Interviewer: What is the target, and where does the antibody sit?

Designer: It is an MmcQ/YjbR family DNA-binding protein from Coprobacillus cateniformis. The site spans a helix near its N-terminus and neighbouring loops. All structures and binding effects here come from computation rather than measurement.

Interviewer: The target sequence is: MKTRQEIITYCLTYQNVYEDYPFSDTNWTCMRHHENHKIFAWIFERNGSIWVNVKGTKGWLDFFREKYKSVVPGYHLSKEHWNSIILDGTVDPKDIEIMIQESYDITLVKRKRK

The starting Fv, numbered sequentially along each chain, is: VH: EVQLVQSGAEVKKPGESLKISCRGSGYTSTNHMDGWVRQMPGKGLEWMGIIVPLIDLTRYSPSFQGQVTISADKSINTAYLQWSSLKASDTAMYYCARTPLKRPKKLSNKEYWGQGTLVTVSS VL: DIQMTQSPSSLSASVGDRVTITCRASQSFTLSLNWYQQKPGKTPKLLIYAADKLYSGVPSRFSGSGSGTDFTLTISSLQPEDFATYYCQQYLNLSSYSFGQGTKVEIK

What happens with heavy-chain Asn31→Leu and Leu54→Asp?

Designer: Asn31 hydrogen-bonds to target Thr9, and Leu54 rests against target Gln5 and Thr9. The variant ranks worse. Leu31 touches Thr9 but cannot keep the hydrogen bond, and Asp54 loses steady contact. Either loss could be responsible.

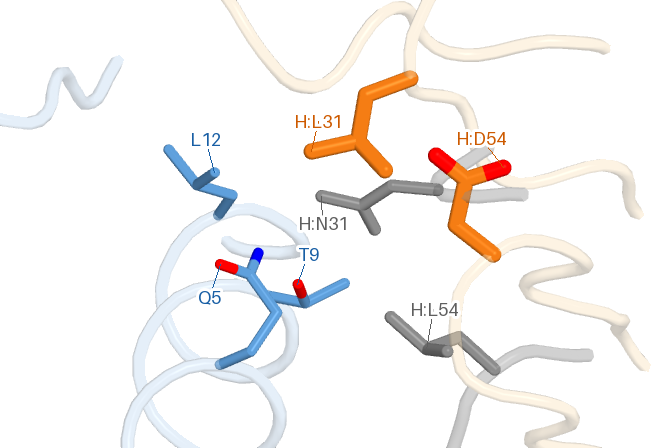
Heavy-chain Asn31→Leu and Leu54→Asp near target Gln5, Thr9 and Leu12, with old side chains gray, new ones orange and target residues blue. Dashes in these pictures mark polar contacts in a single prediction; the text goes by what most predictions agree on, which may be fewer bonds.

Interviewer: And heavy-chain Leu54→Gln with light-chain Leu92→Glu?

Designer: Leu54 covers target Gln5 and Thr9, while Leu92 grazes target Gln15. This pair is predicted to diminish binding. Gln54 only brushes its neighbours and Glu92 adds nothing, so lost packing is a plausible cause.

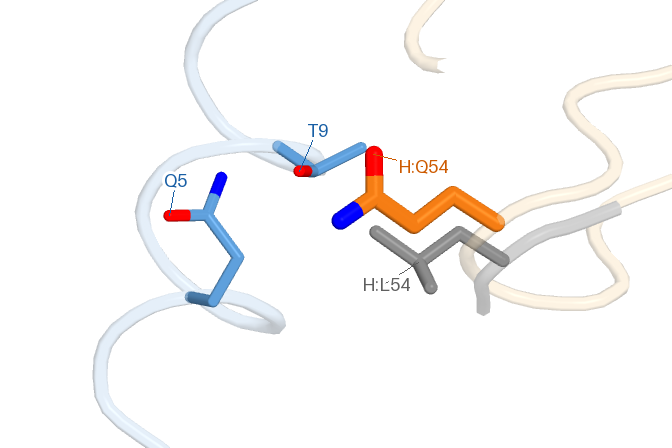
Heavy-chain Leu54→Gln beside target Gln5 and Thr9.

Interviewer: What about light-chain Leu31→Ser and Leu92→Arg?

Designer: Leu31 lies against target Glu35, and Leu92 hardly reaches target Gln15. The variant is predicted to bind better and becomes the template, the design that later mutations build on. Ser31 has no steady contact, but Arg92 forms a salt bridge with target Asp105. Light-chain Lys53 also pairs with target Glu35, and light-chain Thr30 meets target Leu108. The new charge pairs probably outweigh some lost heavy-chain packing.

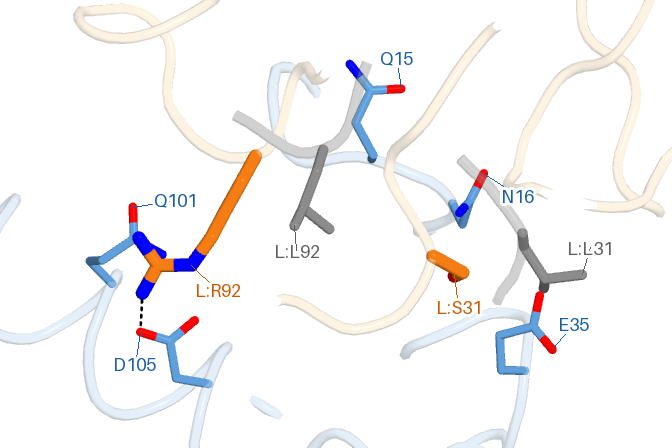
Light-chain Leu31→Ser and Leu92→Arg with target Gln15, Asn16, Glu35, Gln101 and Asp105.

Interviewer: How do heavy-chain Leu101→Ala and Arg103→Lys fare?

Designer: Leu101 sits on target Leu12 and Thr13, and Arg103 hydrogen-bonds to the backbone of target Tyr14. The variant ranks far worse, and the complex cannot be placed with confidence. Alanine offers less nonpolar surface and lysine fewer hydrogen-bond donors, but either explanation is conjecture.

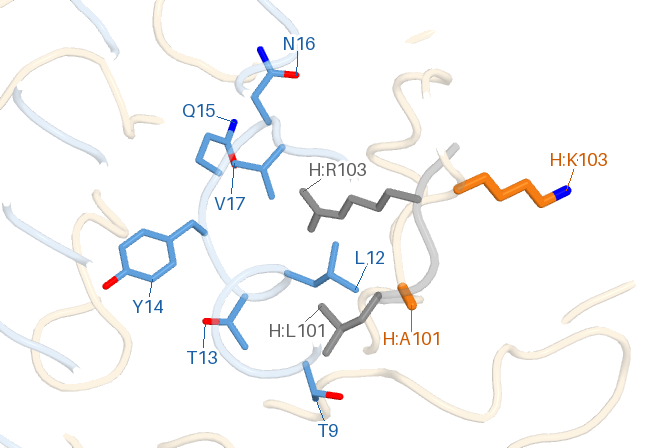
Heavy-chain Leu101→Ala and Arg103→Lys with target Thr9 and Leu12 through Val17.

Interviewer: Take heavy-chain Asn109→Lys with light-chain Lys53→Asn.

Designer: Asn109 has no stable partner, while Lys53 holds that salt bridge to target Glu35. Together the mutations are predicted to boost binding, and both enter the template. Lys109 hydrogen-bonds to target Gln15, probably thanks to its longer reach, and heavy-chain Met33 also meets Gln15. Asn53 lets go of Glu35, but light-chain Ser31 hydrogen-bonds to it, which may compensate.

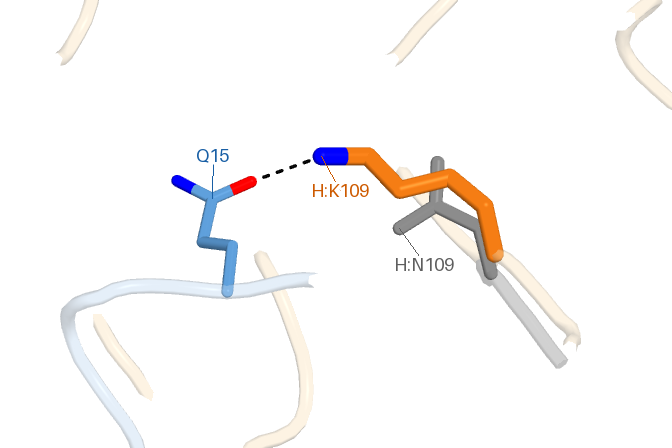
Heavy-chain Asn109→Lys beside target Gln15.

Interviewer: What of heavy-chain Leu107→Tyr and light-chain Asp52→Gln?

Designer: Leu107 contacts target His34 through packing and a backbone hydrogen bond, and Asp52 has no steady contact. The pair is predicted to impair binding. Tyr107 keeps the packing but loses the bond. Gln52 bonds to target Glu35, yet light-chain Ser31 and Tyr97 lose their bonds to Glu35 and Gln15. The trade appears unfavourable.

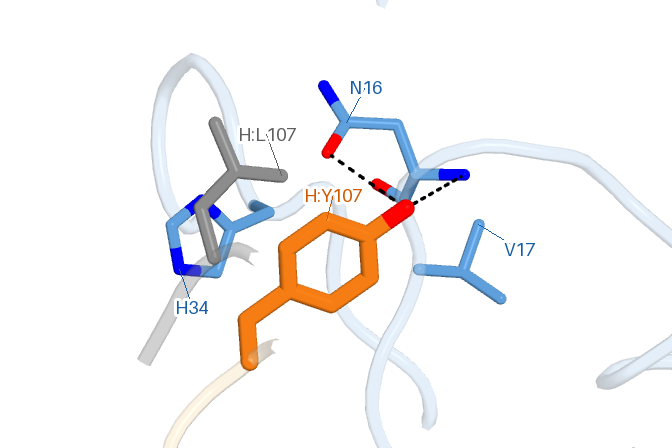
Heavy-chain Leu107→Tyr near target Asn16, Val17 and His34.

Interviewer: Suppose we take heavy-chain Met33→Leu and Leu54→Glu.

Designer: Met33 spans target Thr13 and Gln15, and Leu54 touches target Gln5. This variant is predicted to bind much worse. The shorter Leu33 keeps only Thr13, and Glu54 makes no lasting contact. A negative charge may be unwelcome so near target Glu6.

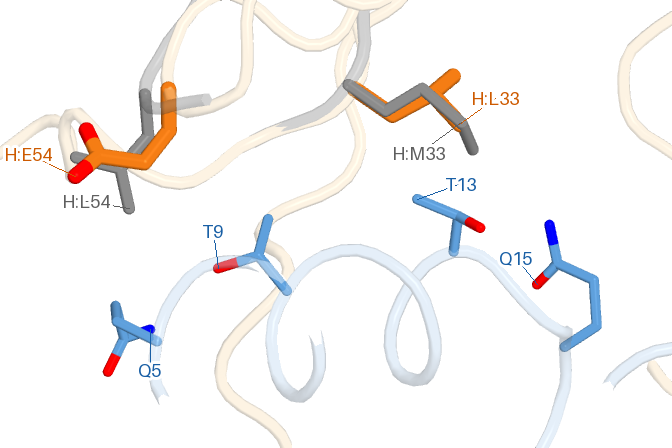
Heavy-chain Met33→Leu and Leu54→Glu with target Gln5, Thr9, Thr13 and Gln15.

Interviewer: And light-chain Ser31→Leu with Tyr91→Asp?

Designer: Ser31 hydrogen-bonds to target Glu35, and Tyr91 leans on target Gln15. The variant ranks better and takes over as the template. Asp91 still touches Gln15. The restored Leu31 now nestles among target Glu35, Leu108 and Lys110, and heavy-chain Arg103 and Pro104 gain hydrogen bonds to target Leu12 and His34. Broader packing probably helps, suggesting that serine was not the source of the earlier gain, though Asp91 may share the credit here.

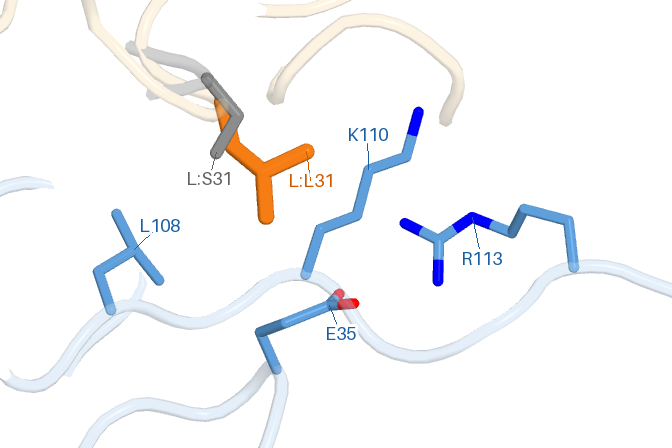
Light-chain Ser31→Leu among target Glu35, Leu108, Lys110 and Arg113.

Interviewer: What comes of heavy-chain Met33→Pro and Pro104→Ser?

Designer: Met33 touches target Thr13, and Pro104 makes a backbone hydrogen bond with target His34. The mutations are predicted to diminish binding sharply. Pro33 loses contact, Ser104 only skims target Tyr18 and His34, and heavy-chain Arg103 shifts toward target Glu19. Proline restricts the backbone, so adding one and removing another may reshape both loops.

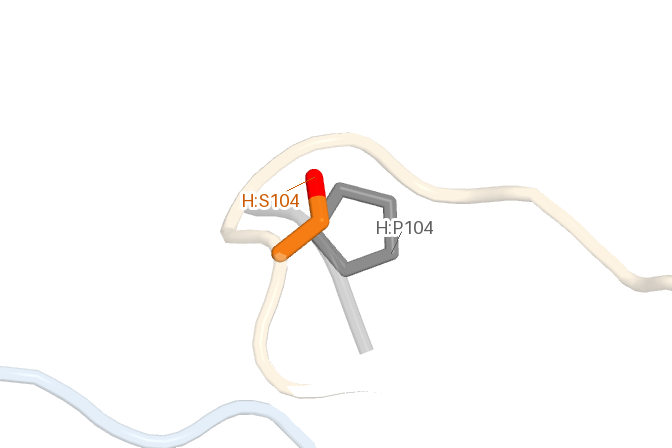
Heavy-chain Pro104→Ser, with no target residue close enough to be drawn.

Interviewer: How about heavy-chain Leu57→Phe and light-chain Leu31→Ile?

Designer: Leu57 lies against target Tyr10, and Leu31 against target Glu35, Leu108 and Lys110. The variant ranks far worse. Phe57 retains Tyr10, but Ile31 keeps only Glu35, and other light-chain contacts with target Lys110 and Gln101 disappear. Isoleucine branches closer to the backbone and may fit poorly, although Phe57 could also be responsible.

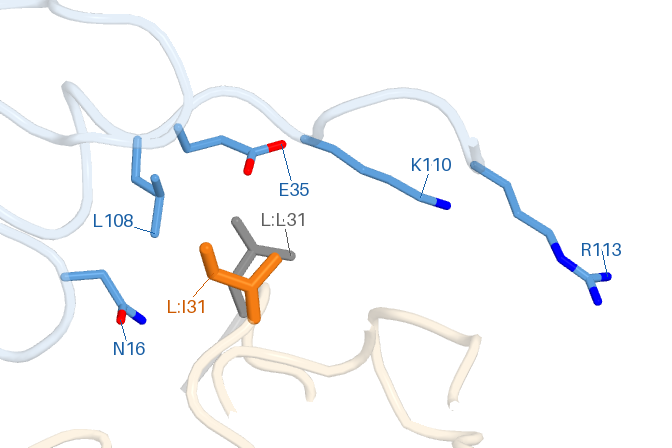
Light-chain Leu31→Ile with target Asn16, Glu35, Leu108, Lys110 and Arg113.

Interviewer: What do heavy-chain Asn31→Ile and light-chain Thr30→Tyr do?

Designer: Asn31 now just brushes target Thr9 and Leu12. Thr30 touches target Leu108 and Lys110 and hydrogen-bonds to the Leu108 backbone. The variant is predicted to bind worse. Ile31 has no steady contact. Tyr30 swaps the backbone bond for one to target Glu35, and light-chain Leu31 loses Leu108, perhaps crowded by the ring.

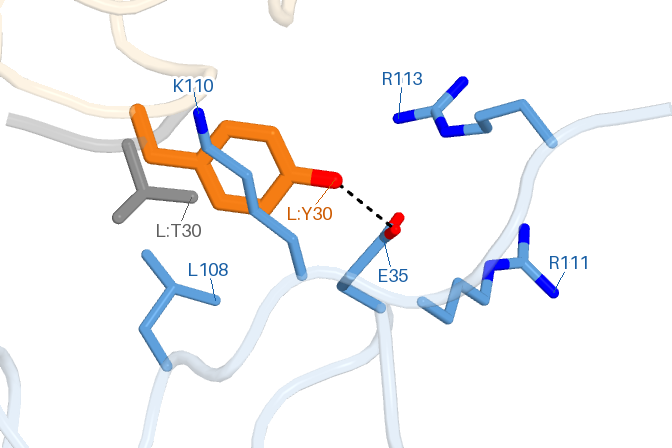
Light-chain Thr30→Tyr with target Glu35, Leu108, Lys110, Arg111 and Arg113.

Interviewer: And heavy-chain Leu54→Phe with Leu101→Ile?

Designer: Leu54 meets target Gln5, and Leu101 covers target Leu12 and Thr13. These mutations are predicted to impair binding severely. Phe54 spreads across target Gln5, Glu6 and Thr9, while Ile101 trades Thr13 for Thr9. Heavy-chain Pro104 and Lys109 lose their bonds to target His34 and Gln15, suggesting that CDR-H3, the third heavy-chain binding loop, is displaced.

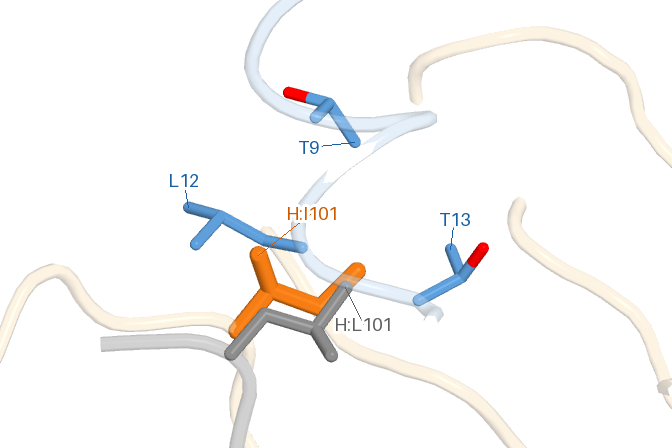
Heavy-chain Leu101→Ile beside target Thr9, Leu12 and Thr13.

Interviewer: Consider heavy-chain Lys106→Asn and light-chain Ala50→His.

Designer: Lys106 grazes target His34, and Ala50 scarcely reaches target Asn16. The variant ranks about the same, so the template stays. Asn106 remains marginal. His50 settles against target Gln15 and Asn16, but heavy-chain Arg103 loses target Leu12 and Tyr18. The gains and losses may cancel.

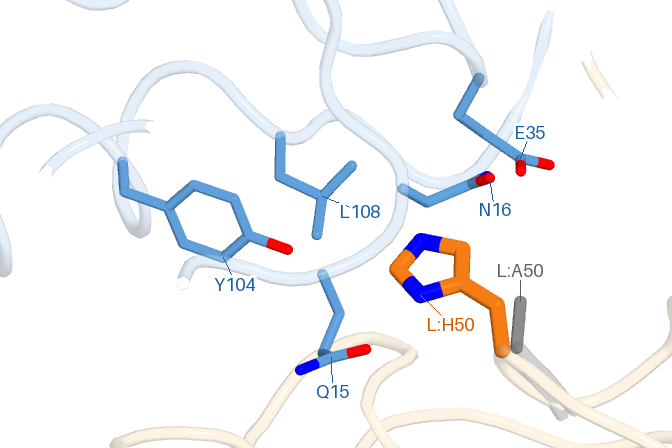
Light-chain Ala50→His with target Gln15, Asn16, Glu35, Tyr104 and Leu108.

Interviewer: What about heavy-chain Leu101→Phe and light-chain Arg92→Tyr?

Designer: Leu101 rests on target Leu12 and Thr13, while Arg92 touches target Gln101 and pairs with Asp105. The variant ranks worse. Phe101 adds target Thr9, but heavy-chain Arg103 loses its bond to the Leu12 backbone. Tyr92 hydrogen-bonds to Gln101 and Asp105, yet cannot form a salt bridge. Either the lost charge or a disturbed CDR-H3 could explain it.

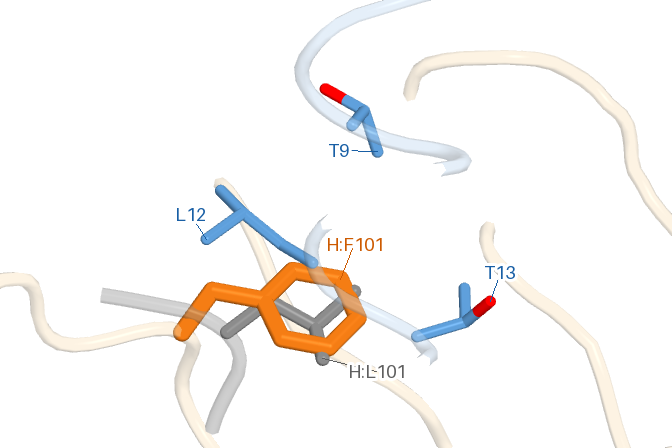
Heavy-chain Leu101→Phe beside target Thr9, Leu12 and Thr13.

Interviewer: Which design is best overall?

Designer: The template carrying heavy-chain Asn109→Lys and light-chain Lys53→Asn, Tyr91→Asp and Leu92→Arg. It is predicted to bind far better than the start, with a confidently modelled interface. Its sequence is: VH: EVQLVQSGAEVKKPGESLKISCRGSGYTSTNHMDGWVRQMPGKGLEWMGIIVPLIDLTRYSPSFQGQVTISADKSINTAYLQWSSLKASDTAMYYCARTPLKRPKKLSKKEYWGQGTLVTVSS VL: DIQMTQSPSSLSASVGDRVTITCRASQSFTLSLNWYQQKPGKTPKLLIYAADNLYSGVPSRFSGSGSGTDFTLTISSLQPEDFATYYCQQDRNLSSYSFGQGTKVEIK

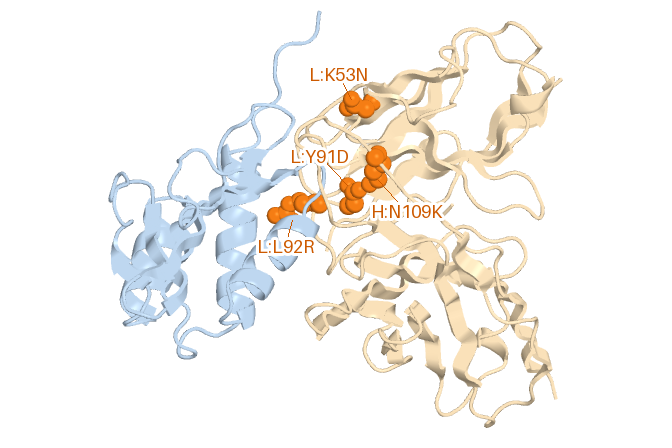
The final complex, with the target pale blue, the binder pale orange and side chains that differ from the start as orange spheres.

Interviewer: So what does this target want from a binder?

Designer: The predictions favour aliphatic side chains along its N-terminal helix: heavy-chain Leu54, Ile55, Leu57 and Leu101, with Met33 beside target Thr13. They favour positive charges facing its acidic residues: light-chain Arg92 at Asp105, heavy-chain Arg59 at Glu97 and heavy-chain Lys105 at Asp20. Heavy-chain Lys109 and light-chain Tyr97 hydrogen-bond to target Gln15, while heavy-chain Arg103 and Pro104 secure CDR-H3 against target Leu12, Tyr14 and His34. Light-chain Thr30 and Leu31 suit the patch around target Leu108 and Lys110.

The mutations came in pairs, so individual roles remain inferences. Still, the predictions argue against polar, acidic or aromatic replacements for heavy-chain Leu54, reshaping heavy-chain Leu101 or light-chain Leu31, removing heavy-chain Pro104, and adding bulk at the cost of existing hydrogen bonds.